A phenylalanine in the greasy N-terminal helix of this target, a K Homology domain-containing protein from Euteleostomi, sat against several side chains of the starting design, a 94-residue helical minibinder. All structures and binding changes here were computed, not measured.

Target: MILTLLCFFSFVSAGLDASAQTTSHELTIPNDLIGCIIGRQGAKINEIRQMSGAQIKIANPVEGSTDRQVTITGSAASISLAQYLINVRLSSETGGMGSS

Starting binder: SNNYSMFRRINREMVRVFAGVKDELADAVERMKGASSEEGLELLRGVFKKMSLKDLRRLRSLLKAQLEVSRGFGMEEALEATIEVVEDVIKEKQ

Predicted structure:
Amino acid sequence: MILTLLCFFSFVSAGLDASAQTTSHELTIPNDLIGCIIGRQGAKINEIRQMSGAQIKIANPVEGSTDRQVTITGSAASISLAQYLINVRLSSETGGMGSS
Amino acid sequence: SNNYSMFRRINREMVRVFAGVKDELADAVERMKGASSEEGLELLRGVFKKMSLKDLRRLRSLLKAQLEVSRGFGMEEALEATIEVVEDVIKEKQ
């Protein structure tokens, strides 16, 4: 719960600060799991973009790599919220895959 | 797409409600780093106590609307807990 409180109210606080700087954060997601982040016809990644306000780029597949590069660009608060929402999708997918 | 438009609109209105406590909110957010959930809610309670009753009632309405439009995005527990704290502060000020 504390991470959700922090991310959400960081987002609200950053909305009050018109001088907030835009940065980028990079992470990698296994090829097996990238589909649950994108969703059917990109629906899930578009939800994450719209809810967070962050720009999110998923790199093209790289031959020989087991992972996809994901770049999140925005204010610190937008990046934190986007990363949180991605993690929720990953946790839901891995838990659902293990249940039956 | 209407749900995403509504989510963003609620966020803009929520930001405006905090305009009078901008510094207090920023301080609380900074102190939440490394805090427990209970400590985080107490930091927010401190911010809410400095808000007018009118703004708190607006905030409550916005948080309830946000809870409804954001279902399935993992924010439910945090929003519900925040609403409870706002309601407690409203009762204290009435």

That phenylalanine was target F9, met by binder F18, L25, V29, L44 and T82. Swaps always refer to the binder, and each mutant was compared with the parent sequence, meaning the best design up to that point.

## Mutant 1: L25Q/S37Y

According to the prediction, L25Q/S37Y bound worse than the parent sequence and was dropped. Binder L25 had rested on target F9, V12 and S13, while S37 touched target M1 and hydrogen-bonded to the I2 backbone. The mutant could not be placed reliably, so a polar glutamine on a greasy patch and a bulky tyrosine both remained suspects.

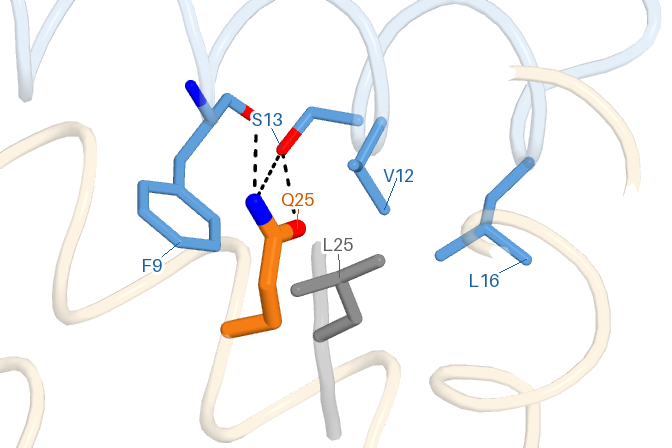
L25Q near target F9, V12, S13 and L16, with the old side chain gray, the new one orange and target residues blue. Each close-up shows one of several predicted models, with close polar atoms joined by dashes; some don't hold up in repeat predictions, and the text doesn't count them.

## Mutant 2: E77L

The predicted consequence of E77L was preserved binding, and the parent sequence stayed. The glutamate, in binder helix 5, had leaned on target M1, whereas leucine only grazed it. Extra hydrophobicity presumably buys little when it finds so little to cover.

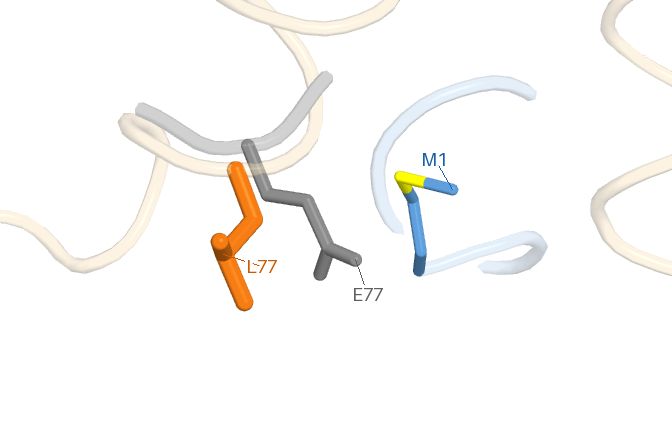
E77L beside target M1.

## Mutant 3: M14F/K22I

M14F/K22I came out as an impaired binder in the prediction and was discarded. Binder M14 had lain against target F8, and K22 had both touched target L16 and hydrogen-bonded to its backbone. Isoleucine cannot donate that bond, and phenylalanine is stiffer than methionine, but with no trustworthy pose either explanation was a guess.

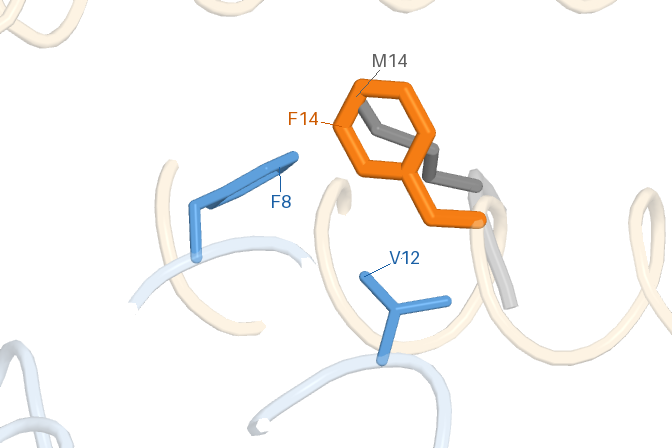
M14F near target F8 and V12.

## Mutant 4: R8E/S37D

The computed verdict on R8E/S37D was unchanged binding, so neither swap was kept. Binder R8 had only brushed target Q50, and glutamate found no stable partner. D37 reproduced serine's contact with target M1 and its hydrogen bond to the I2 backbone, which fits the neutral result.

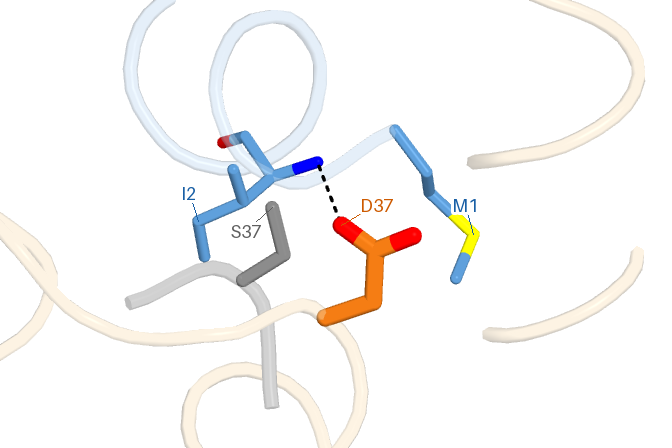
S37D beside target M1 and I2.

## Mutant 5: A78F

A78F probably improved binding, by a large predicted margin, and became the parent sequence. In binder helix 5, alanine had touched target M1, T4 and L5. Phenylalanine reached target T4, L5, F8, F9 and Y84, apparently filling an aromatic pocket between two helices that a methyl group had left open.

Elsewhere, binder V15 gained target F11 and the F73 backbone hydrogen-bonded to target R89, while binder M75 left target T4 and T82 left target F9.

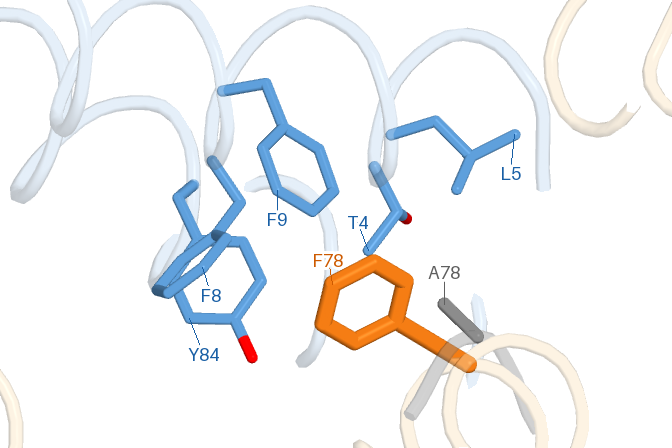
A78F among target T4, L5, F8, F9 and Y84, with the old binder laid onto the new pose.

## Mutant 6: E77D/F78W

Our model estimated that E77D/F78W diminished binding, so it was set aside. Tryptophan kept phenylalanine's partners, added target M1 and hydrogen-bonded to target Y84, while the shorter D77 hardly reached target M1. Binder M32 lost target L5, and F73 lost its bond to target R89. The larger ring may have nudged the binder out of place, though the two swaps were not separated.

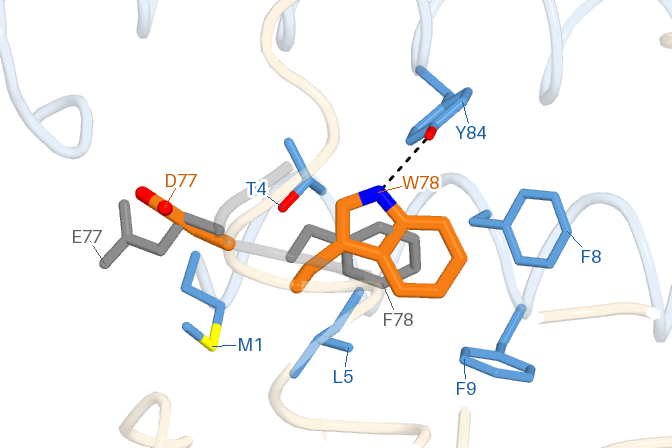
F78W and E77D with target M1, T4, L5, F8, F9 and Y84.

## Mutant 7: R8K/S37V

R8K/S37V was predicted to bind better than the parent sequence and replaced it. Binder R8 had by now been hydrogen-bonding to the target Q50 backbone; lysine kept that bond and added contact with target M51. In helix 3, V37 traded serine's hydrogen bond for packing against target M1 and I2, although binder M32 lost target I2. Both swaps added contact with nonpolar side chains, so either could explain the gain.

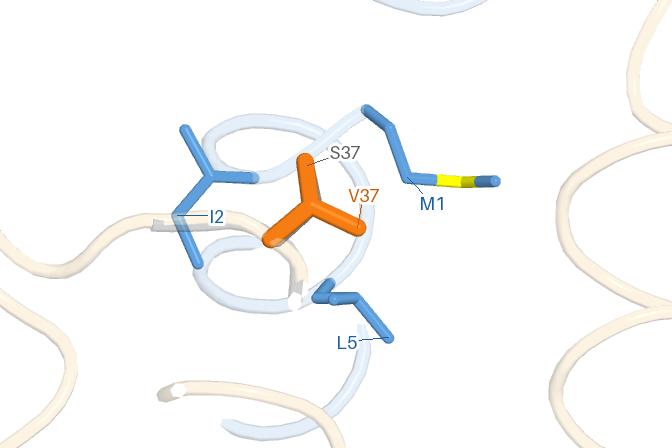
S37V beside target M1, I2 and L5.

## Mutant 8: V29D

V29D resulted in greatly weakened predicted binding and was rejected. Like valine, aspartate sat on target F9 and S10, and it even hydrogen-bonded to the serine. Binder A28 and M32 picked up contacts, but V15 lost target V12, F18 lost target F9, and K33 lost target L6. Burying a carboxylate against an aromatic ring likely cost more than the hydrogen bond repaid.

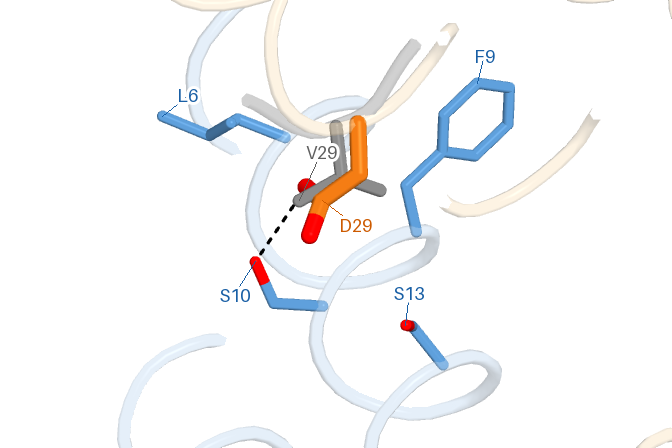
V29D near target L6, F9, S10 and S13.

## Mutant 9: V15R/V37P

V15R/V37P was scored as a badly impaired binder in the model and went no further. Binder V15 had nestled among target F11, V12, G15 and L16; arginine hydrogen-bonded to the target F11 backbone but gave up L16. P37 retained valine's partners, yet binder K8 and F73 lost their hydrogen bonds. A charge on a greasy surface or a proline in helix 3 could each have unsettled the fit.

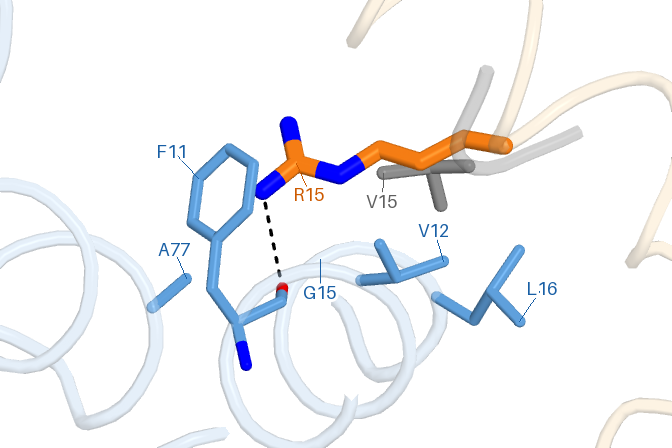
V15R with target F11, V12, G15, L16 and A77.

## Mutant 10: N11L/F73M

The modelled verdict on N11L/F73M was reduced binding, and the parent sequence stood. Leucine extended asparagine's contact with target F11 to F8 and L81, though binder F7 lost target L81. The loop residue F73 had spanned target E47, M51, L85, V88 and R89, whereas methionine held only target M51, and the backbone hydrogen bond vanished. Losing that broad ring seemed the likelier cause.

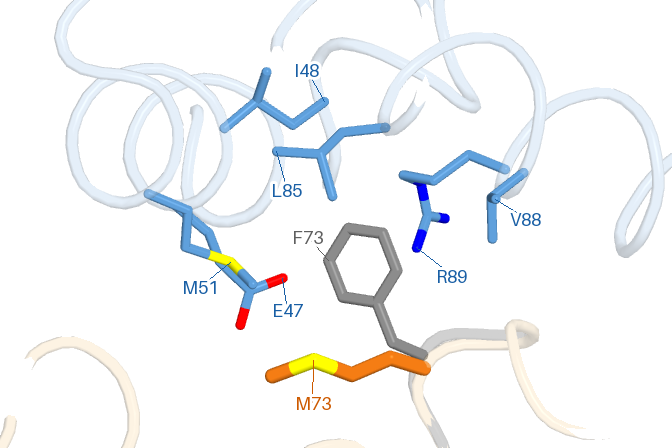
F73M with target E47, I48, M51, L85, V88 and R89.

## Mutant 11: K22D/L41F

K22D/L41F probably impaired binding, going by the prediction, and was not kept. Binder K22 now lay on target L16 and formed a salt bridge with target D17. Aspartate kept the packing but put a negative charge near another, a plausible penalty. F41 touched only target L5, as leucine had, while binder F73 lost target V88 and its bond to R89.

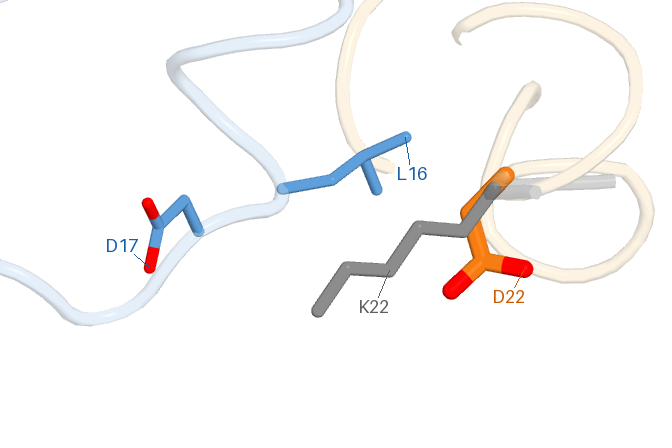
K22D beside target L16 and D17.

## Mutant 12: K22M

Our model estimated that K22M sharply diminished binding, so lysine stayed. No dependable pose emerged. Methionine resembles the lysine stalk that lay on target L16 but cannot pair with target D17. This lone swap suggested that the positive tip mattered, consistent with the earlier isoleucine and aspartate mutants.

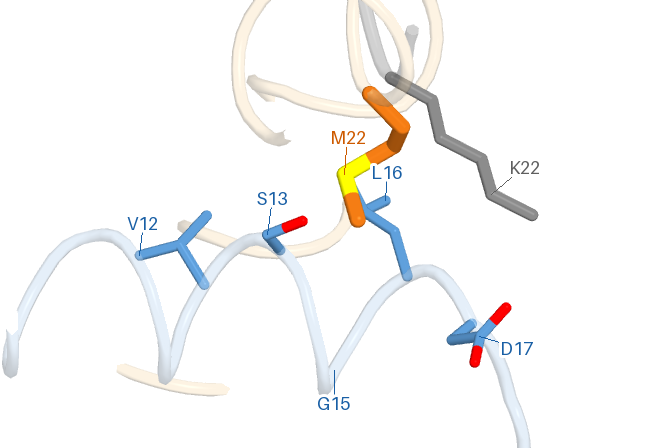
K22M near target V12, S13, G15, L16 and D17, with the mutant laid onto the earlier design's pose.

## Mutant 13: M14I/M75A

According to the prediction, M14I/M75A bound better and became the parent sequence. I14 met target F8 just as methionine had. Binder M75 had touched target Y84 and V88, and alanine kept only V88. The contacts did not explain the gain; shedding two flexible methionines may have helped, but neither swap was tested alone.

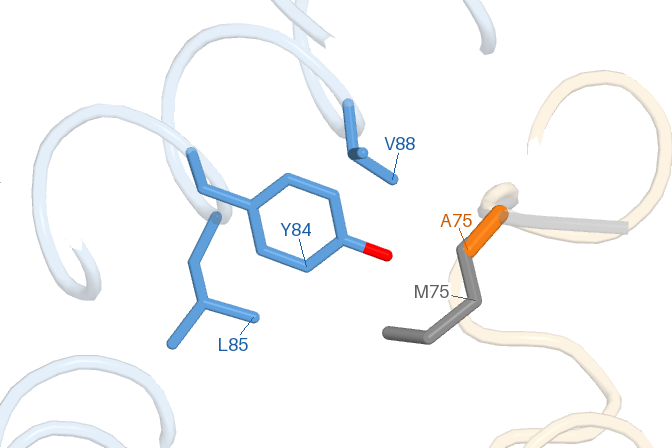
M75A near target Y84, L85 and V88.

## Mutant 14: V15A/K22Y

The expected consequence of V15A/K22Y was much weaker binding, and it was dropped. Where valine had fitted snugly against the target helix, alanine merely skimmed target V12 and L16. Y22 lay on target S13 and L16 but forfeited the salt bridge to D17. Both losses could have contributed.

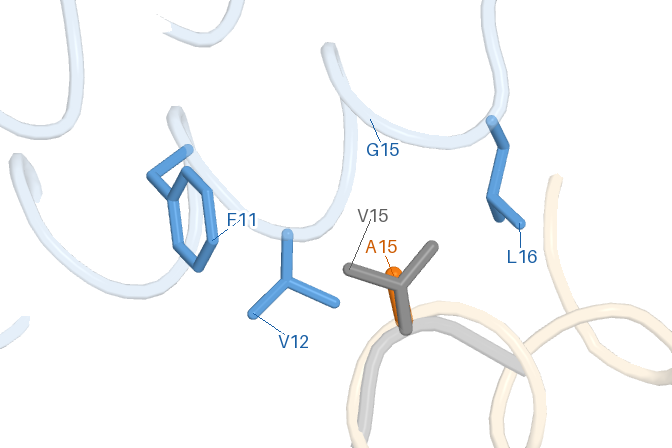
V15A with target F11, V12, G15 and L16.

## Mutant 15: V15M/F78E

V15M/F78E was judged an impaired binder by the model, leaving the parent sequence in place. M15 kept valine's partners except target L16, and binder I14 shifted from target F8 to V12. Glutamate at 78 touched only target T4, abandoning M1, L5, F8, F9 and Y84. Vacating that pocket looked like the main cost, although the swaps came together.

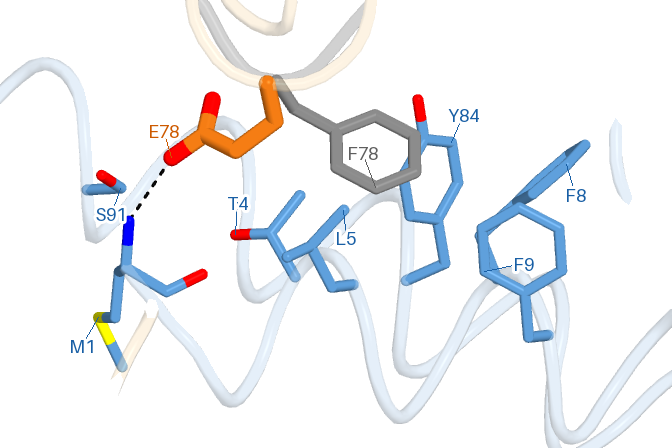
F78E with target M1, T4, L5, F8, F9, Y84 and S91.

## Mutant 16: A35W/V37I

The predicted verdict on A35W/V37I was unchanged binding, and neither swap was adopted. In its binder loop, W35 only grazed target I2, as alanine had. I37 added target L5 to M1 and I2, but binder F78 lost target F9, so the changes may have cancelled.

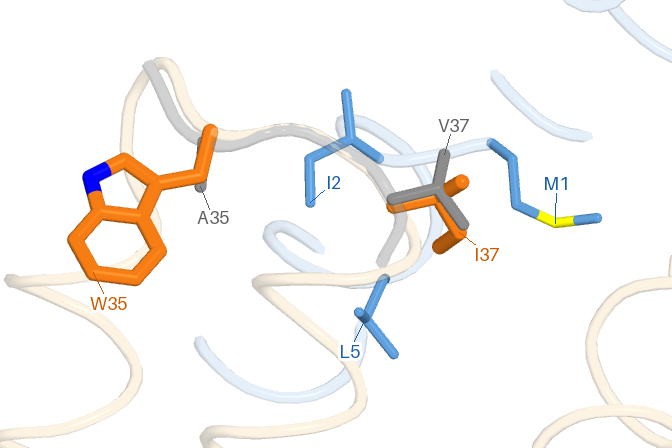
V37I and A35W beside target M1, I2 and L5.

The best design overall was mutant 13, carrying R8K/M14I/S37V/M75A/A78F, with a confidently modelled interface and far better predicted binding than the start.

Final binder: SNNYSMFKRINREIVRVFAGVKDELADAVERMKGASVEEGLELLRGVFKKMSLKDLRRLRSLLKAQLEVSRGFGAEEFLEATIEVVEDVIKEKQ

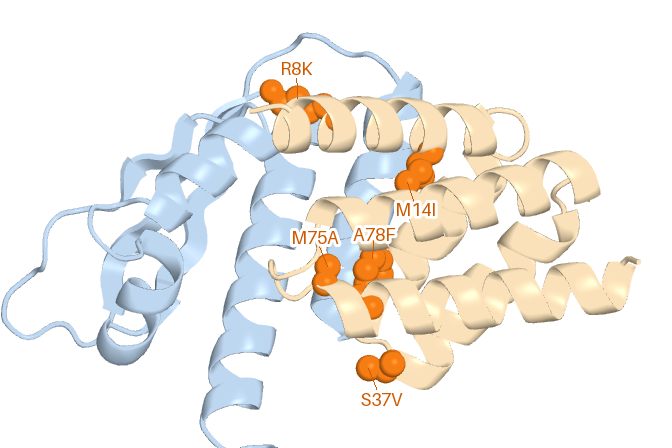
The final complex, target pale blue and binder pale orange, with side chains that differ from the start as orange spheres.

For this target, the predictions favored a close hydrophobic fit along the N-terminal helix. The clearest preferences, each isolated by a single swap, were phenylalanine at binder 78 among target F8, F9 and Y84, valine over aspartate at 29 against target F9, and lysine at 22 facing target D17.

Paired swaps gave softer support for valine at binder 15, leucine at 25 and phenylalanine at 73, the last reaching target M51, L85, V88 and R89. Valine or isoleucine suited 37, beside target M1 and I2. K8, I14 and A75 also arrived in favored pairs, without individual credit.

The predictions argued against putting charges on the greasy face, removing the positive charge at binder 22, or trading close packing for a new hydrogen bond. Extra hydrophobicity at the rim, at binder 35 or 77, brought no predicted benefit.